The surface that this nanobody covered on its target, a MoaD/ThiS family protein from Litoribacter, ran from a pair of strands near the N-terminus, through an exposed loop, and onto a short helix. All structures and outcomes here were computed, with each substitution's effect inferred from a modelled complex rather than measured.

Target sequence: MEIILNNTPKSLPQYEQISAAELVSVTFPNNGKGIALAIENQVIPRNKWTETIIRDSAKVVVFKATQGG

Starting nanobody: QVQLVESGGGSVQAGGSLRLSCAASGNTGSVNSTGWFRQGPGKEREGVASVLVKFGRAYYTDSVKGRFTISQDNAKNTIYLQMNSLKPEDTAMYFCAGFIYDLLLDNPKGYTSYWGRGTQVTVSS

Predicted starting complex, target first:
């Protein structure tokens, strides 16, 4: 499949879908500590990453999680 | 570099079983996904089964679901494909593959891949 990750197309030729947890695992070495994830402009809480499925053409944004002060 | 060596191919009658093995060596620590691909006569290479190393959850193409099982032995750096209920259409050269996905880098593909030379599986009716 192909996804749009932080506005850049990325290929995953072995897969037609993966979980958000799996995407984070191939993106960040520390299991995404301090990272927030949004799919189609909706932030996905960390406790939902394993059950959230990313499919072809999904728009995914990963960014550093910050607290408002 | 990563080196992959397949074994366990051969000839079998329809309904039979085979187990393929893939021994990995070299700088394998960066490989984060592994799998099996196959190429039949006159056909394009297709994915068969894949797994993300850290998670162990397997993905299969629809034509092999329920019949094939991918597994891995991390201590031996070995990946297996158990093939049951084989059909003549499963006849192909089977390739082990290792992938390094690196989705954060500004890489046009987002991955690097390594391939074995393949092992032939022939299923007669």
């Amino acid at each position: 499949m192909e996804i749009i990750l932080n506005n850049t197309p990325k290929s995953l030729p072995q897969y037609e879908q993966i979980s958000a947890a799996e995407l984070v695992s191939v993106t960040f070495p520390n299991n995404g500590k301090g990272i927030a994830l949004a799919i189609e402009n909706q932030v996905i809480p960390r406790n939902k990453w394993t059950e959230t499925i990313i499919r072809d053409s999904a728009k995914v944004v990963v960014f550093k999680a910050t607290q408002g002060g | 570099q990563v080196q992959l060596v397949e074994s366990g191919g051969g000839s079998v009658q329809a309904g039979g079983s085979l187990r393929l093995s893939c021994a990995a060596s070299g700088n394998t620590g960066s490989v984060n996904s592994t799998g099996w691909f196959r190429q039949g006569p006159g056909k394009e290479r297709e994915g068969v089964a894949s797994v993300l190393v850290k998670f162990g959850r397997a993905y299969y193409t629809d034509s092999v679901k329920g019949r094939f099982t991918i597994s891995q032995d991390n201590a031996k750096n070995t990946i297996y494909l158990q093939m049951n209920s084989l059909k003549p259409e499963d006849t192909a050269m089977y390739f082990c593959a290792g992938f390094i996905y690196d989705l954060l880098l500004d890489n046009p593909k987002g991955y690097t891949s390594y391939w074995g030379r393949g092992t032939q599986v022939t299923v007669s009716s």

Numbering runs sequentially along each chain, not by an antibody scheme. In the starting model, the binder's CDR1 and CDR2 met the target's loop at Gln14 and Tyr15, and CDR2 continued onto the helix at Glu22. CDR3 stretched from Lys10 and Ser11 on one strand across to Val26 and Thr27 on the helix.

The first mutant, L52F in CDR2, greatly increased the predicted affinity. Leucine had rested against the target's Tyr15 and Glu22, with a backbone hydrogen bond to Tyr15. Phenylalanine kept all of this and also reached Ile18 and Val26, so the larger ring probably filled a hydrophobic recess between loop and helix. Elsewhere, the binder's Leu103 gained a main-chain hydrogen bond to Val26, while its Arg57 lost a salt bridge to Glu22. This became the best design so far.

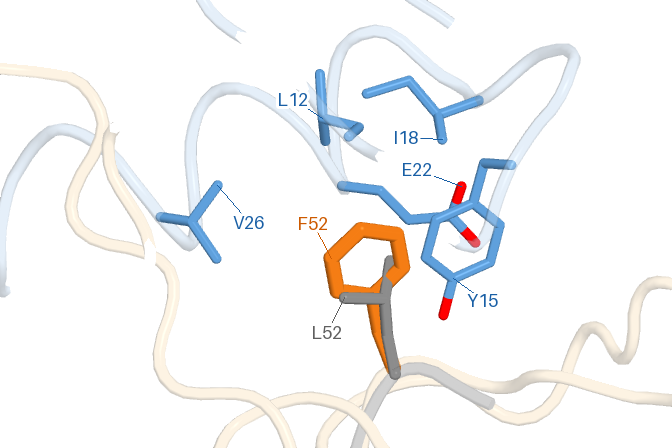
L52F beside the target's Tyr15, Ile18, Glu22 and Val26, with the old side chain gray, the new one orange and target residues blue. Throughout, dashed lines are the polar contacts of just the one model drawn; only those that persist from model to model count as bonds in the text.

S33W, in CDR1, was a severe downgrade to modelled binding. The serine had hydrogen-bonded to the target's Gln14 and Tyr15, whereas the tryptophan mutant could not be placed reliably on the target. An indole was probably too bulky so close to the loop.

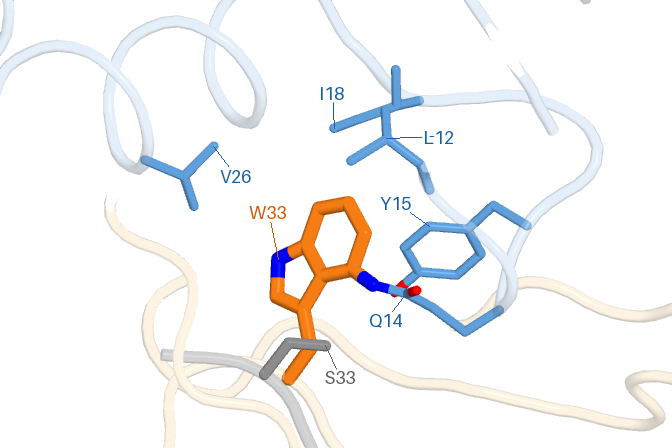
S33W with the target's Gln14, Tyr15 and neighbouring residues.

Under S33T, G35S and L103A together, predicted affinity fell steeply, and no dependable complex emerged. The binder's Ser33 had supplied hydrogen bonds, Gly35 had only grazed the target's Gln14, and Leu103 had lain against Leu5, Leu12, Val26 and Thr27. Alanine would cover little of that patch, though the blame could not be apportioned.

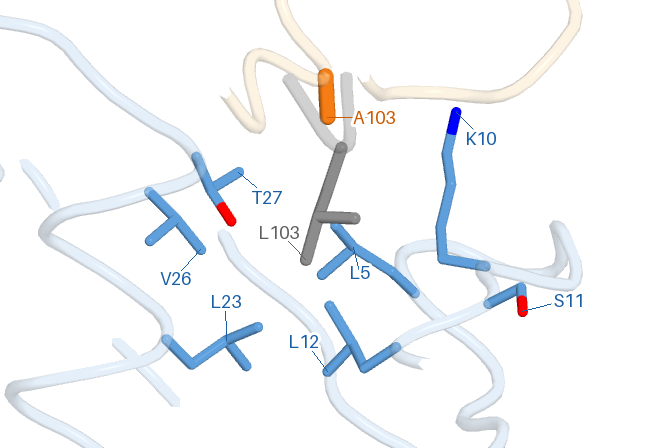
L103A with the target's Leu5, Leu12, Val26 and Thr27.

The CDR3 substitution K109R left the computed affinity essentially unaltered. Both residues formed the same backbone-to-backbone hydrogen bond with the target's Ser11, which needed no particular help from the side chain. Lysine was retained.

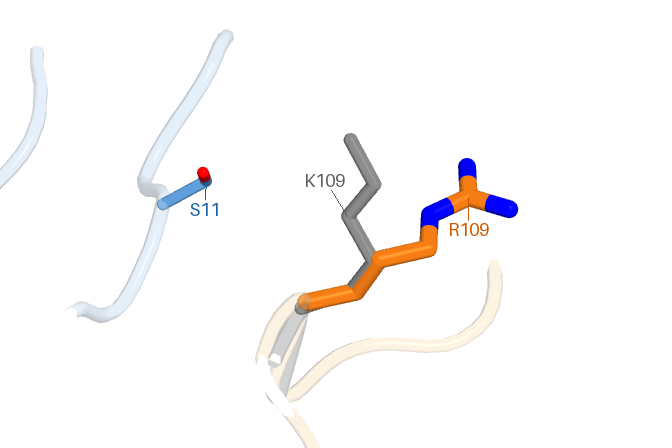
K109R next to the target's Ser11.

Combining G35D, V51N and F55L was a major setback for predicted binding, leaving the binder's position uncertain. Its Val51 had bonded through the backbone to the target's Tyr15, and Phe55 had covered Ala21, Glu22 and Ser25 on the helix. A smaller side chain at 55, or a charge replacing Gly35 beside the target's Gln14, could each have hurt.

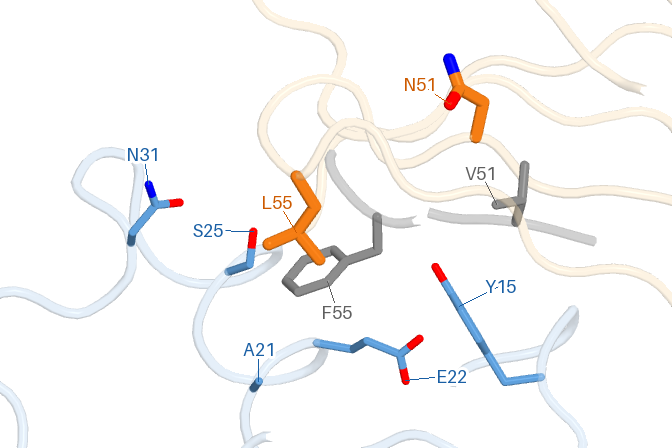
F55L and V51N with the target's Tyr15, Ala21, Glu22 and Ser25.

With F52L, Y101I and L103Q, expected affinity dropped sharply, and the model gave no trustworthy arrangement. This mutant undid the earlier gain at 52 and put a polar amide in place of Leu103. It also removed the binder's Tyr101, which had touched the target's Leu12, Pro13 and Val26 and made a hydrogen bond to Gln14 that an isoleucine side chain could not offer.

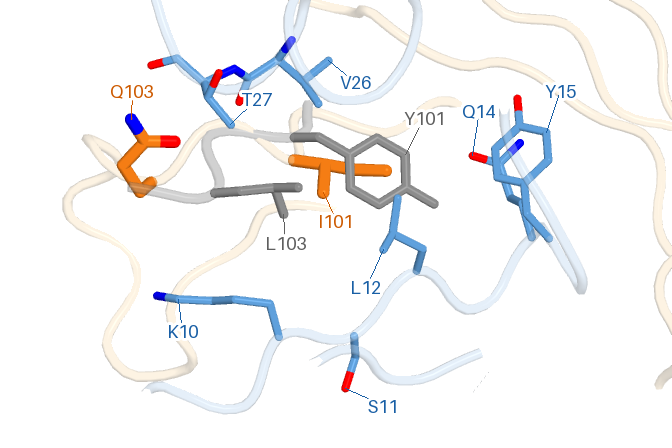
Y101I and L103Q laid onto the earlier design's pose, with the target's Leu12, Gln14, Val26 and Thr27.

The mutant carrying N32T, T34Y and K109Y greatly decreased the predicted affinity. The binder's Asn32 had leaned on the target's Val26, while Thr34 and Lys109 had made backbone hydrogen bonds to Gln14 and Ser11. Two new aromatic rings may have disturbed the loops, but without a credible complex the cause stayed open.

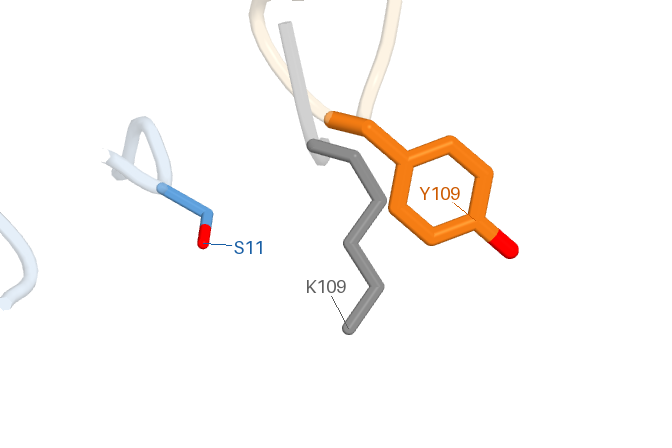
K109Y next to the target's Ser11.

N107S, in CDR3, was a neutral substitution for modelled binding. Serine preserved the asparagine's backbone hydrogen bond to the target's Lys10, suggesting that the amide side chain contributed little. It was not carried forward.

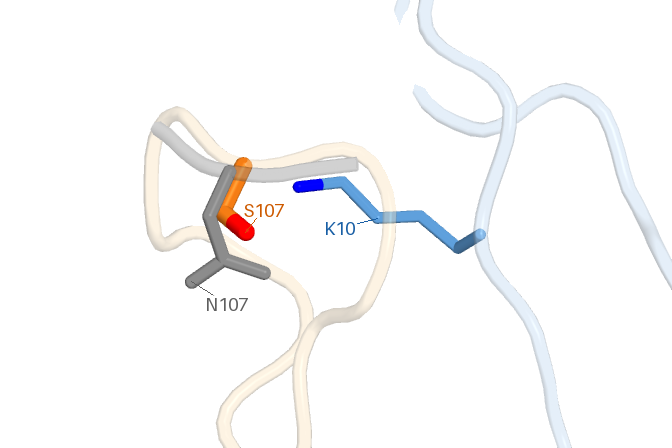
N107S next to the target's Lys10.

Under S33R, computed affinity plunged, and the binder no longer had a well-defined position. Arginine has hydrogen-bond donors to spare, yet it could not stand in for the serine against the target's Gln14 and Tyr15. Taken with the tryptophan result, this suggested a site with room only for something small.

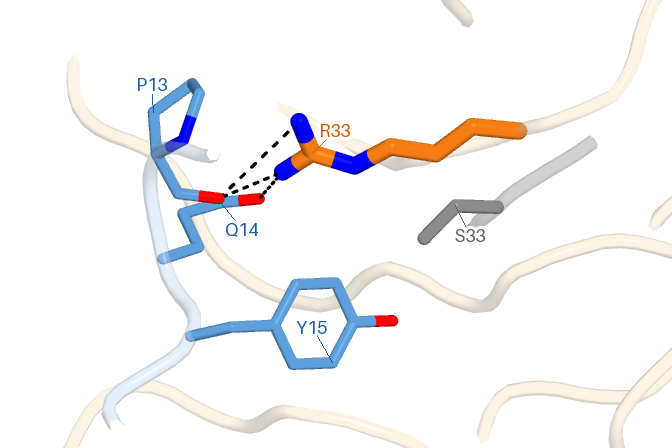
S33R with the target's Pro13, Gln14 and Tyr15.

Together, F52L, F55L and Y101R cut the predicted affinity drastically and yielded no convincing complex. The binder lost three aromatic rings that had covered the target from Leu12 and Pro13 to the helix. Arginine would also have brought a charge up against Leu12 and Val26, although its own cost was not isolated.

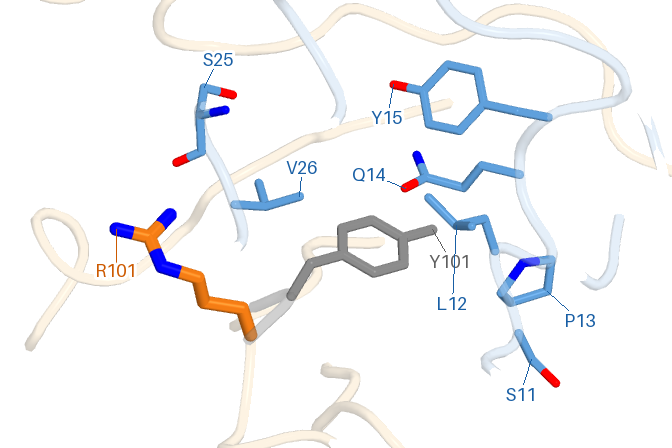
Y101R laid onto the earlier design's pose, with the target's Leu12, Pro13, Gln14 and Val26.

T34I, in CDR1, counted as neutral for expected binding. The hydrogen bond to the target's Gln14 came from the binder's backbone and survived the exchange of one β-branched residue for another, so the hydroxyl seemed dispensable. The best design so far kept its threonine.

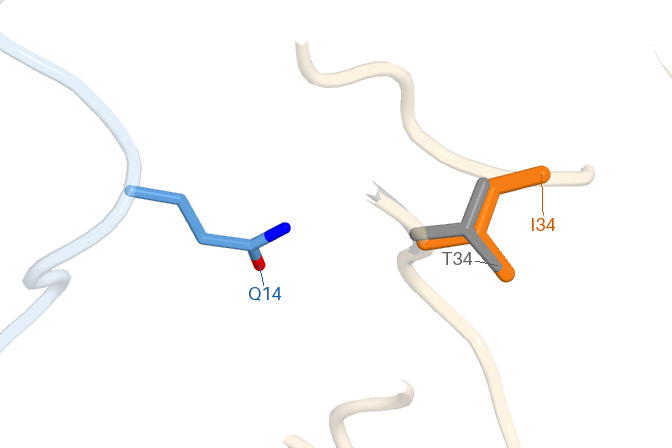
T34I next to the target's Gln14.

With F52G, F55Y and F99I, modelled affinity went far down, and the docking became unreliable. Glycine removed the ring that had reached the target's Ile18 and Val26, and isoleucine replaced another that had lain over Pro13 and Gln14. Any effect of the added hydroxyl at binder position 55 was hidden among these losses.

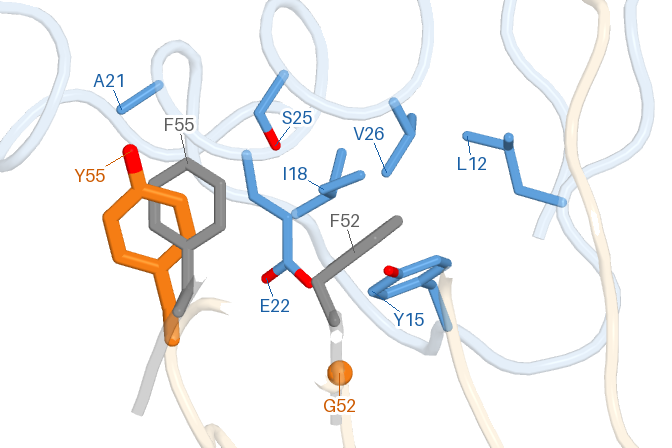
F52G and F55Y with the target's Tyr15, Ile18, Glu22, Ser25 and Val26.

The combination of F52A, Y59F and Y111F greatly lowered the predicted affinity, again without a dependable structure. Alanine could hardly have filled the space of the binder's Phe52. Its Tyr59 had contacted the target's Tyr15 and Gln17 and hydrogen-bonded to Glu22, presumably through the hydroxyl now removed, while Tyr111 had rested on Ser11 and Pro13. The three effects could not be separated.

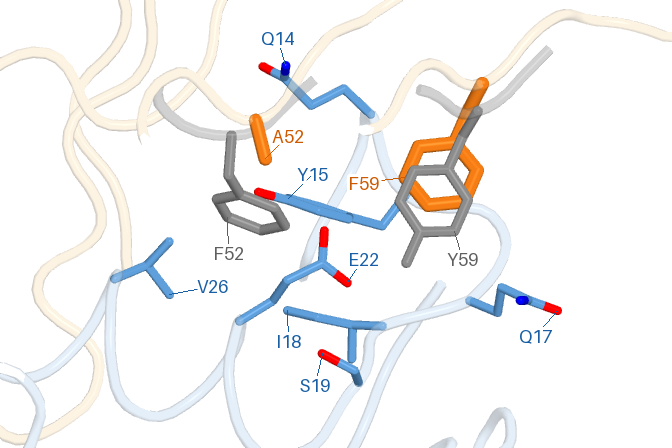
Y59F and F52A with the target's Tyr15, Gln17, Ile18 and Glu22.

F99H, N107Q and K109Q, all in CDR3, amounted to a clear downgrade in computed binding. Histidine gained a hydrogen bond to the target's Gln14 but gave up the phenylalanine's contact with Pro13. The binder's Gln107 kept the backbone bond to Lys10, whereas Gln109 lost the one to Ser11. Its Thr34 also let go of Gln14, and new contacts from Ser33 and Tyr101 to the target's Tyr15 apparently did not compensate.

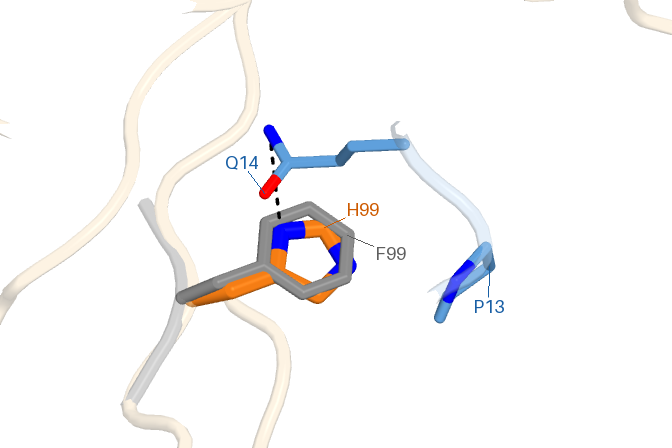
F99H with the target's Pro13 and Gln14.

Under L103N alone, predicted affinity moved plainly downward. Leucine had spanned the target's Leu5, Leu12, Val26 and Thr27, with backbone hydrogen bonds to Lys10 and Val26, but asparagine merely brushed Val26 and Thr27. Its neighbours rearranged too: the binder's Leu105 lost its bond to Lys10, touched Asn6, and took over Thr27 and Phe28 from Leu104. A hydrophobic side chain at 103 therefore seemed to anchor this part of CDR3.

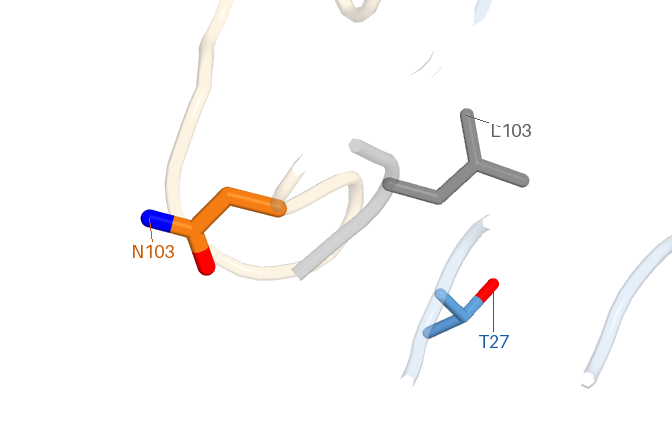
L103N near the target's Thr27, with the old binder laid onto the new pose.

The L103F, L104S and P108I mutant clearly increased the predicted affinity. Phenylalanine kept the leucine's nonpolar contacts and its bond to the target's Val26, added Leu23, and lay against Lys10 instead of hydrogen-bonding to it. Serine largely gave up the contacts of the binder's Leu104 with Leu5, Thr27 and Phe28, and position 108 stayed at the fringe of the target's Pro9. The binder's Ser50 gained a hydrogen bond to Gln14, while its Asn32 left Val26. Fuller packing at 103 was a plausible explanation, but that substitution was never tested alone. All three were kept.

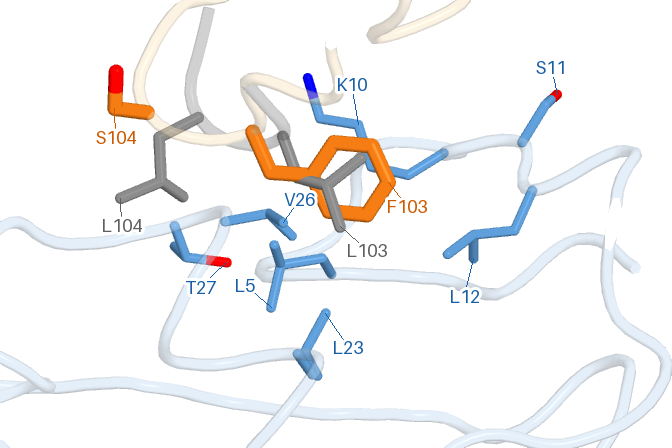
L103F and L104S with the target's Leu5, Lys10, Leu12, Leu23, Val26 and Thr27.

That mutant was the best overall. It carried L52F, L103F, L104S and P108I, and had a confidently modelled interface and far better predicted binding than the starting nanobody.

Final design: QVQLVESGGGSVQAGGSLRLSCAASGNTGSVNSTGWFRQGPGKEREGVASVFVKFGRAYYTDSVKGRFTISQDNAKNTIYLQMNSLKPEDTAMYFCAGFIYDFSLDNIKGYTSYWGRGTQVTVSS

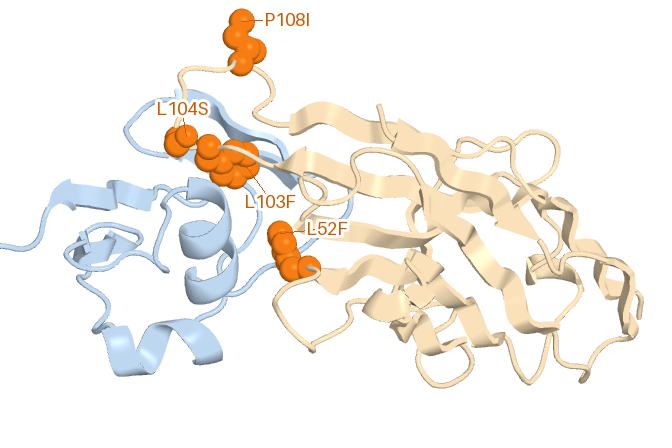
The whole final complex, with the target pale blue, the binder pale orange and side chains that differ from the start as orange spheres.

For this target, the predictions favored large hydrophobic side chains on either side of its Val26: phenylalanine at binder position 52, reaching Tyr15 and Ile18, and leucine or phenylalanine at 103, against Leu5 and Leu12. The target's Gln14 and Tyr15 were best met by a small, hydrogen-bonding serine at 33. The binder's Phe55, Tyr59, Phe99, Tyr101 and Tyr111 completed the aromatic cover and looked worth keeping, though they were only ever changed in combinations. Positions 34, 107 and 109 bonded through the backbone and each tolerated a modest swap. The predictions argued against bulk at 33, a polar residue at 103, and stripping several aromatic rings from the interface at once.